Substitutions in an antibody Fv directed at a LuxR-type helix-turn-helix protein

The binder covers a largely helical surface of an HTH luxR-type domain-containing protein from Anaerolineaceae. In the starting design, the heavy chain lies against one helix, the light chain lies against another near the C-terminus, and both reach the glutamate that ends the target sequence. All structures and binding effects described here are computed rather than measured, however plausible they appear.

Target sequence: MTQSCLQTTHRNSTLSPAKKTTLTRRQYQCLQLTAAGLTANAIAHRLEISERMVRAHLRDARLRLDARSTAEAVYLALKQNLLE

Starting Fv: VH: DVQLQESGPSLVKPSQTLSLTCSVTGDSISSNAWSWIRKFPGNRLEYMGYVDQFDWTLYNPSLKSRISITRDTSKNQYYLDLNSVTTEDTATYYCANRGFAYWGQGTLVTVSA VL: DIVLTQSPATLSVTPGNSVSLSCRASQSVSPYLHWYQQKSHESPRLLIKFVDERLSGIPSRFSGSGSGTDFTLSINSVETEDFGMYFCQQKIGGQRTFGGGTKLEIK

Backbone model:
Amino acid sequence: MTQSCLQTTHRNSTLSPAKKTTLTRRQYQCLQLTAAGLTANAIAHRLEISERMVRAHLRDARLRLDARSTAEAVYLALKQNLLE
Amino acid sequence: DVQLQESGPSLVKPSQTLSLTCSVTGDSISSNAWSWIRKFPGNRLEYMGYVDQFDWTLYNPSLKSRISITRDTSKNQYYLDLNSVTTEDTATYYCANRGFAYWGQGTLVTVSA
Amino acid sequence: DIVLTQSPATLSVTPGNSVSLSCRASQSVSPYLHWYQQKSHESPRLLIKFVDERLSGIPSRFSGSGSGTDFTLSINSVETEDFGMYFCQQKIGGQRTFGGGTKLEIK
């Protein structure tokens, strides 16, 4: 999945799903640090934002990925080559 | 097409710093994550670490005190510095992108007196 | 951490026959298990990600299966171009580990 998207960098077919397929910078940062095992509080300190903002970014990432949990959001993001 | 190419010395003396460059063409390094991997004699592969689009790094714990991965987006290059090398660091070094879809050709670095 | 043990170390096969390559993890890594091929004088090539998802352009004779700690790469009707090294890799959390590899060679 990941390599296929990268290897077809020019348009084969222009049709893409009507779903959100990218994360914002803050959504990516919060999800990536969650995948690395950091708590929301630790992420807040690392990114120099409030814990409330971290939770909001994670919620928005879940919605964008259509995930029911943060753990599922990490899984789906990895499947879509949106995380490391 | 995305292409990666390693460059640097092929011979390094023990205790020195091994420094390699990965030059990337066909894509900007500012929007992705970039890794170093090495292959020892005997075909064992070891993941070394990455630097991402935000200059965050992840290093293999076995290398943590010796490794540094950095990038220069203006040159579209990223770098490996491995300090205090020994003969056990003799390997073929590869650069690769996120997802490991694109790899460089590899460069053999020999550490010997 | 996580150790990936591949077996056998070397597998000799006559083209046209089918083979299975084993990767065993010291703890559960499902579904974060991936397979690479490396031919002589080439860089590794990702074949299968997430246990069983074949990348675009990879022949259908390659397939992956398994769960938990036991994973298999199967090659139906091996072709001469398939000879080389095969590695499994886990990417759970922030960790990344390769198995020791299986050399697939002509019998």

Residues are numbered sequentially along each chain, not by an antibody scheme, and binder residues are marked heavy or light. Each variant is made from, and compared with, the best design so far, called the baseline.

Light Y32M + F50L replaces two aromatic residues: light Y32 in CDR-L1 rests against target Y75 and L78, and light F50 in CDR-L2 against target L78 and K79. The predicted effect is weaker binding. The variant cannot be placed reliably on the target, so its contacts are unknown, but one or both rings may cover this helix better than an aliphatic side chain does.

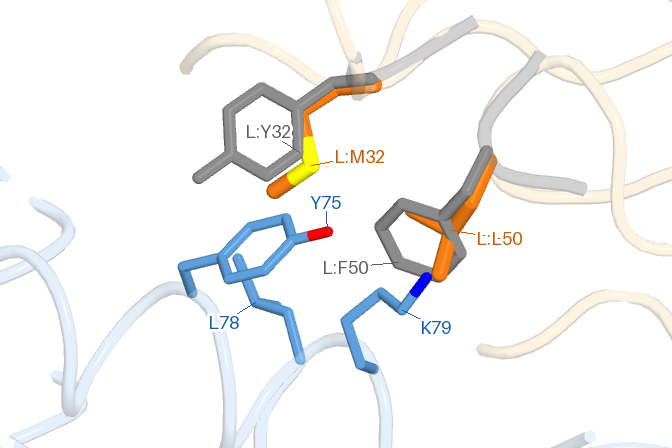
Light Y32M + F50L is laid onto the baseline pose, with old side chains in gray, new ones in orange, and target Y75, L78 and K79 in blue. These views use one predicted model apiece and draw its polar contacts as dashes; the text goes by what most predictions agree on, which may be fewer bonds.

Heavy Y102L + light K49F alters a CDR-H3 position and a framework position, neither in steady contact with the target. The predicted outcome is a loss of affinity. No dependable model of the complex emerges, and the original contacts do not explain the loss.

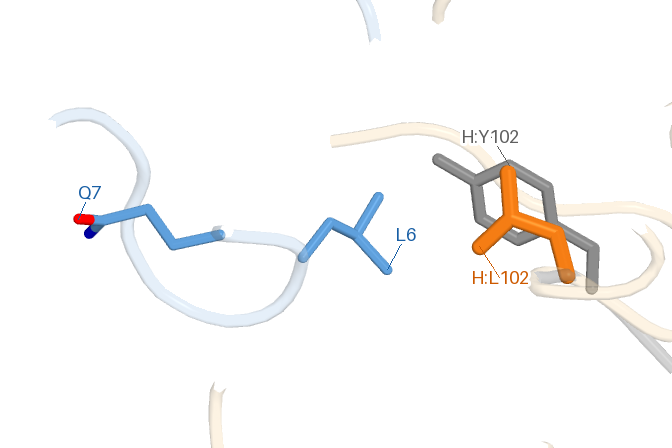
Heavy Y102L is shown with target L6 and Q7.

Heavy F54L + light F50M exchanges the CDR-H2 ring that meets target R25 and Y28 and the CDR-L2 ring that meets target L78 and K79. With these substitutions, the complex is expected to be less stable. Its geometry is uncertain. Loss of flat aromatic surface is a possible cause, although it cannot be assigned to either position.

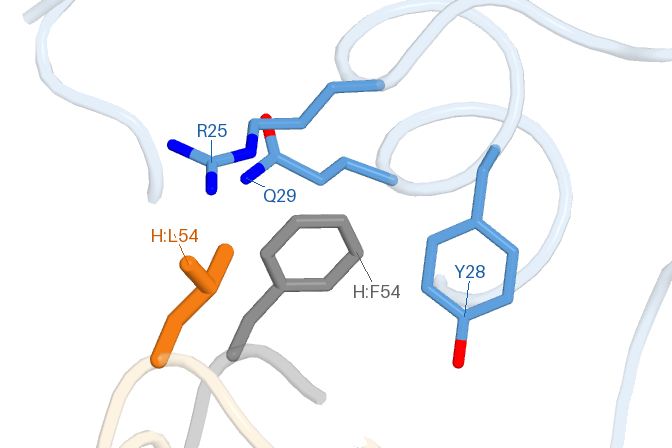
Heavy F54L is shown with target R25, Y28 and Q29.

Heavy D52L changes a CDR-H2 aspartate that hydrogen-bonds to target Y28. The modelled interface is likely worse than that of the baseline, and no binding orientation is well defined. Leucine cannot form this hydrogen bond, which suggests that the polar interaction helps to seat the loop.

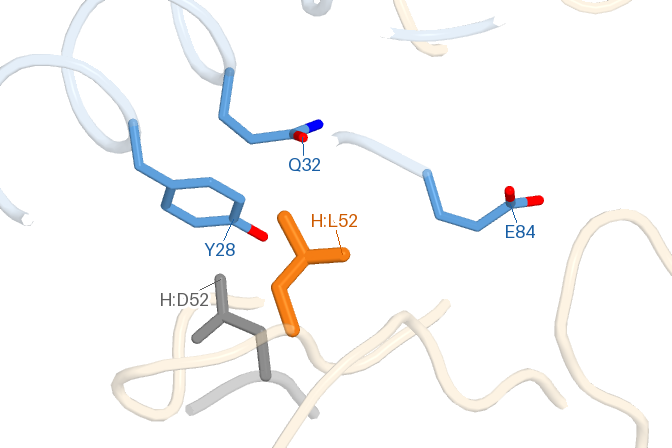
Heavy D52L is shown with target Y28, Q32 and E84.

Heavy Y50F removes the hydroxyl from a CDR-H2 ring lying against target E84. Its predicted effect on binding is favorable, and the variant becomes the baseline. Phenylalanine keeps the same contact. The hydroxyl has no evident hydrogen-bond partner on the target, so removing it may avoid the cost of burying an unsatisfied polar group.

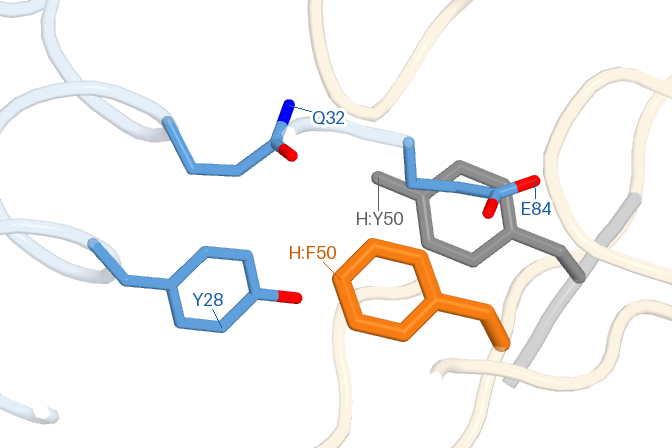
Heavy Y50F is shown with target Y28, Q32 and E84.

Heavy W56H replaces a CDR-H2 tryptophan that spans target Y28, Q29, Q32 and L33. Binding is predicted to weaken. Histidine retains only the contact with target Q29, probably because its smaller, more polar ring cannot cover this stretch of helix.

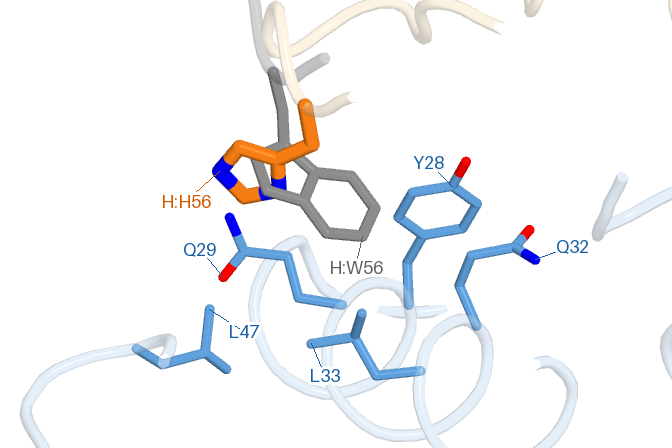
Heavy W56H is shown with target Y28, Q29, Q32 and L33.

Heavy W56Y + G99Y changes the same tryptophan together with a CDR-H3 glycine that grazes target N81. The prediction is a large loss of affinity, and the variant has no reliable placement. A bulky ring at heavy 99 may crowd the interface or distort the loop, and tyrosine may fit poorly at heavy 56, but the two effects are not separated.

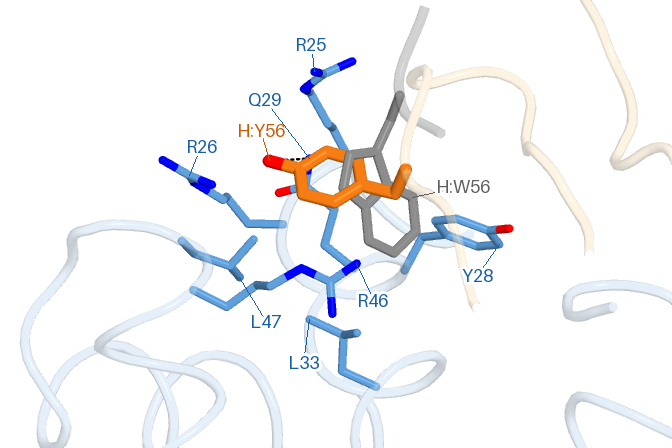
Heavy W56Y is shown with target residues including Y28, Q29, L33 and R46.

Heavy F54Y + W56M alters the phenylalanine, which in this baseline touches target R25, and the tryptophan lying across target Y28, Q29, Q32 and L33. With this pair, the complex is expected to be far more stable, and both substitutions are carried forward. Heavy Y54 meets target R25 and Y28, while heavy M56 keeps all the partners of the tryptophan. Elsewhere, the heavy T57 backbone gains a hydrogen bond to target R46, heavy L58 reaches target A36, and heavy R98 bonds to the backbone of target L82. A flexible methionine may follow the helix surface and let the loop settle closer, although the tyrosine could also be responsible.

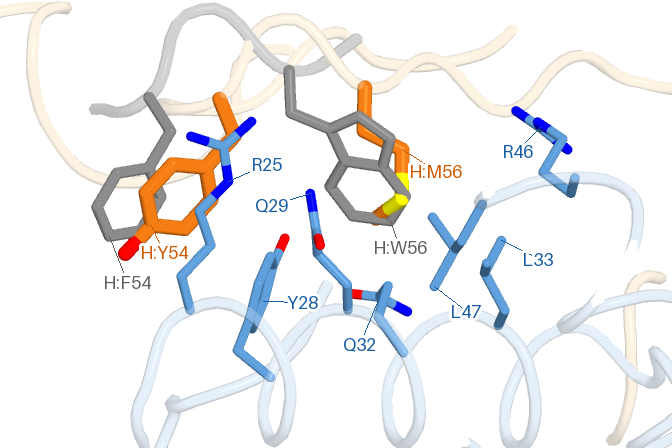
Heavy F54Y + W56M is shown with target R25, Y28, Q29, Q32, L33 and R46.

Light F50L + G93Q replaces the ring that now contacts target Y75, L78 and K79, and a CDR-L3 glycine that skims target A35, A36 and G37. The computed interface is likely poorer than that of the baseline. Light L50 loses target L78, whereas light Q93 touches target G37 and forms a backbone-to-backbone hydrogen bond with target A35. Light Y32 also reaches target V74, and light K49 bonds to the backbone of target K79. These additions may fail to repay the lost aromatic packing.

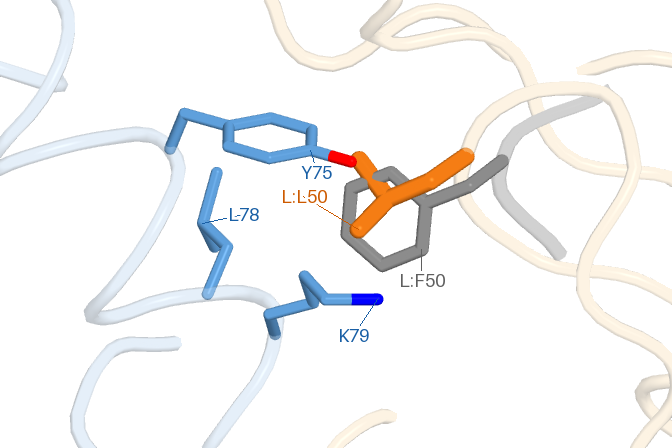
Light F50L is shown with target Y75, L78 and K79.

Heavy F100K + light I92K places lysines at a CDR-H3 position in marginal contact with target E84 and a CDR-L3 position with no steady partner. The pair is predicted to favor binding and joins the baseline. Heavy K100 forms a salt bridge with target E84, while light K92 remains unengaged. Target E84 also gains a hydrogen bond from heavy Y47 and loses its contact with heavy A33, and heavy R98 settles against target L82. Charge pairing at the acidic terminus is the likeliest explanation, though neither lysine is tested alone.

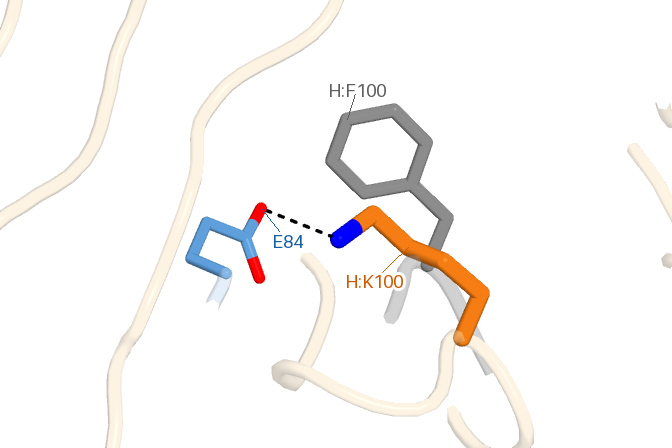
Heavy F100K is shown with target E84.

Light G93N adds an amide side chain where glycine brushes target A35, A36 and G37. Predicted binding is neither stronger nor weaker, and the baseline stands. The binder shifts on the target, but asparagine touches the same residues just as lightly and appears to find no useful partner.

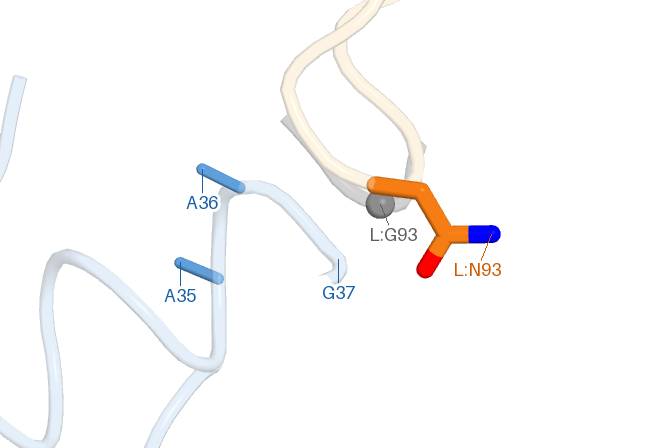
Light G93N is shown with target A35, A36 and G37.

Heavy Q53N + Y54L shortens a glutamine that grazes target Y28 and replaces the ring against target R25 and Y28. The expected result is lower affinity. Heavy N53 has no steady contact, while heavy L54 touches target R25, Y28 and Q29. Both variants with leucine here fare worse, suggesting that a flat ring better suits the target's arginine and tyrosine, although each carries a second substitution.

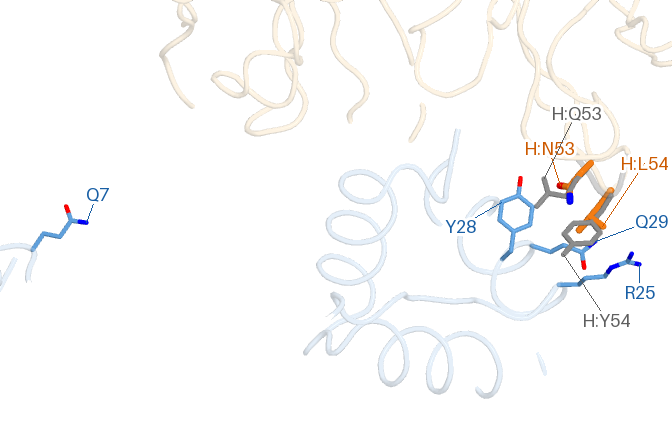
Heavy Q53N + Y54L is shown with target R25, Y28 and Q29.

Heavy S28R + light G93N changes a CDR-H1 serine with no steady target contact and the glycine bordering target A35, A36 and G37. With both in place, the modelled complex is about as stable as before, and neither is kept. The arginine finds no partner and the asparagine stays peripheral. Heavy Q53 gains packing against target Y28 while heavy R98 loses its hydrogen bond to the target N81 backbone, changes that may offset each other.

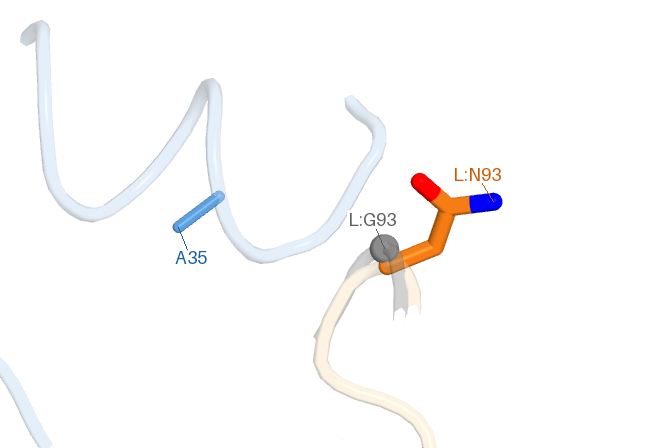
Light G93N is shown with target A35.

Heavy S28R alone alters the same unengaged serine. The predicted interface is about equal to that of the baseline, which is retained. The gain at heavy Q53 and the loss at heavy R98 recur, and the arginine seems too distant for its charge to matter.

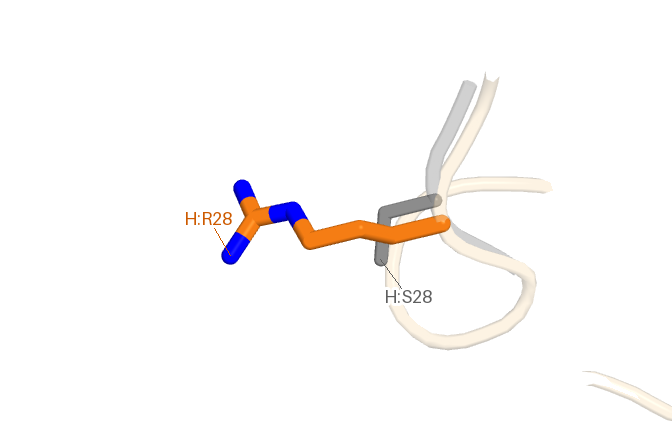
Heavy S28R is shown with no target residue close enough to be drawn.

Heavy F50Y + light E53D restores the hydroxyl to the ring now against target Q32 and E84, and shortens the CDR-L2 glutamate that forms a salt bridge with target K79. The computed effect on binding is unfavorable. Both positions keep their partners, and heavy A33 regains target E84, so the contacts reveal no cause. The earlier benefit of removing this hydroxyl points to the tyrosine.

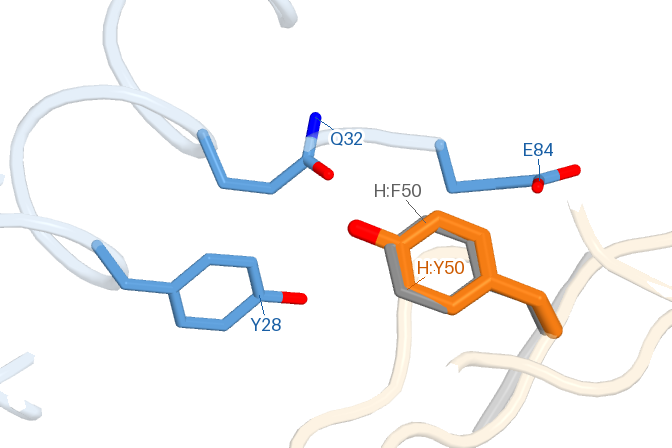
Heavy F50Y is shown with target Y28, Q32 and E84.

Light E53D + K91L shortens the same partner of target K79 and replaces a CDR-L3 lysine that lightly touches target L78 and E84. Binding is expected to stay about the same, and the baseline is unchanged. Aspartate preserves the salt bridge, and leucine makes no steady contact. Either acid seems adequate at light 53, unless the two substitutions have opposing effects.

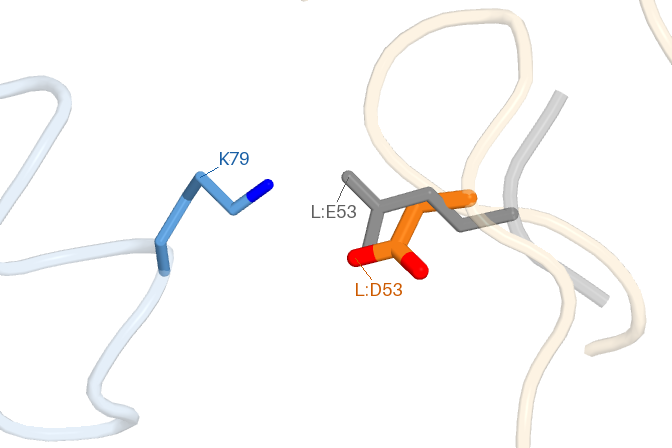
Light E53D is shown with target K79.

Heavy S31R + F50Y alters a CDR-H1 serine without a steady partner and the ring against target Q32 and E84. A loss of affinity is predicted. The arginine stays unengaged, the tyrosine keeps the ring's contacts, and heavy A33 again meets target E84. Tyrosine at heavy 50 is on the poorer side of each comparison with phenylalanine, which supports a cost for its hydroxyl.

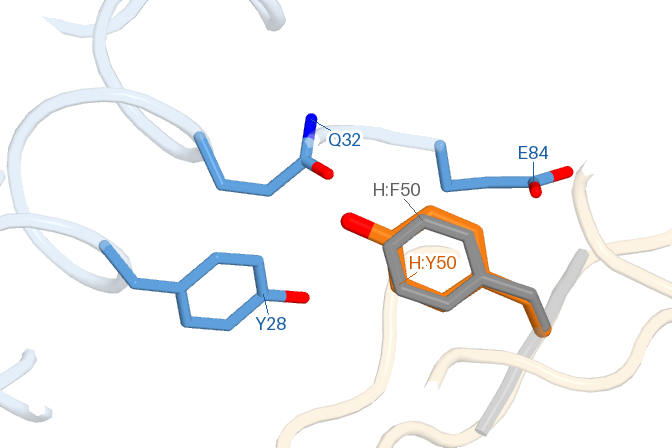
Heavy F50Y is shown beside target Y28, Q32 and E84.

Heavy F50W + D52S enlarges that ring and replaces the aspartate that both touches and hydrogen-bonds to target Y28. If the binder acquires this pair, the complex is predicted to be much less stable. Heavy W50 still meets target Q32 and E84, but heavy S52 touches target Y28 without the hydrogen bond, and heavy L58 loses target L33. Serine may be too short to make the bond, and the larger ring may displace the loop.

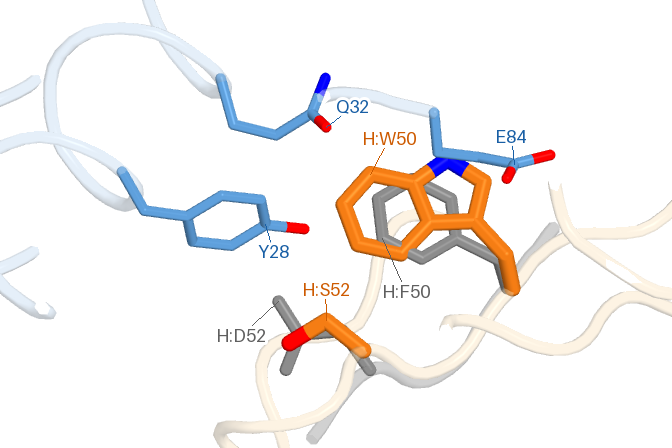
Heavy F50W + D52S is shown with target Y28, Q32 and E84.

The best design overall carries heavy Y50F + F54Y + W56M + F100K and light I92K. It is predicted to bind far better than the starting Fv, and its interface is modelled with confidence.

Final Fv: VH: DVQLQESGPSLVKPSQTLSLTCSVTGDSISSNAWSWIRKFPGNRLEYMGFVDQYDMTLYNPSLKSRISITRDTSKNQYYLDLNSVTTEDTATYYCANRGKAYWGQGTLVTVSA VL: DIVLTQSPATLSVTPGNSVSLSCRASQSVSPYLHWYQQKSHESPRLLIKFVDERLSGIPSRFSGSGSGTDFTLSINSVETEDFGMYFCQQKKGGQRTFGGGTKLEIK

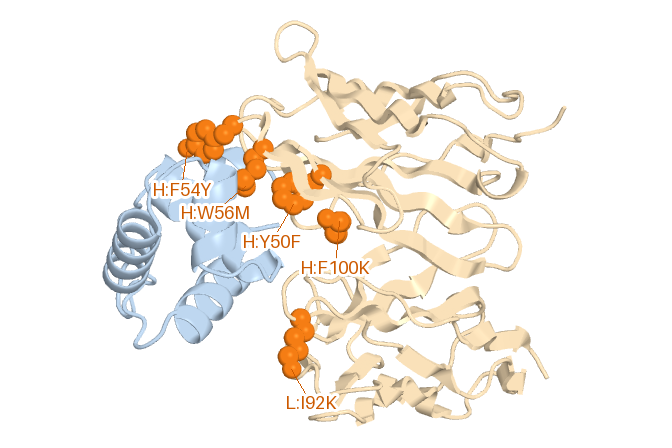
The final complex is shown with the target in pale blue, the binder in pale orange, and side chains that differ from the start as orange spheres.

The predictions favor a binder that holds three parts of this target. Along the helix from target R25 to A36, they favor phenylalanine at heavy 50, a hydrogen-bonding aspartate at heavy 52, and tyrosine at heavy 54 paired with a flexible, nonpolar methionine at heavy 56. At the C-terminus, they favor positive charges and hydrogen-bond donors: heavy K100 and light R96 pair with target E84, heavy Y47 bonds to it, and heavy R98 holds the backbone of target N81 and L82. Over target Y75, L78 and K79, they favor keeping the aromatic rings at light 32 and 50, with either acid at light 53.

The predictions argue against tyrosine at heavy 50, leucine at heavy 52 and histidine at heavy 56. On the weaker evidence of paired substitutions, they also disfavor aliphatic replacements for the rings at heavy 54, light 32 and light 50, and especially heavy F50W + D52S and heavy W56Y + G99Y. Polar or charged side chains that find no partner, as at heavy 28 or with asparagine at light 93, offer no predicted gain.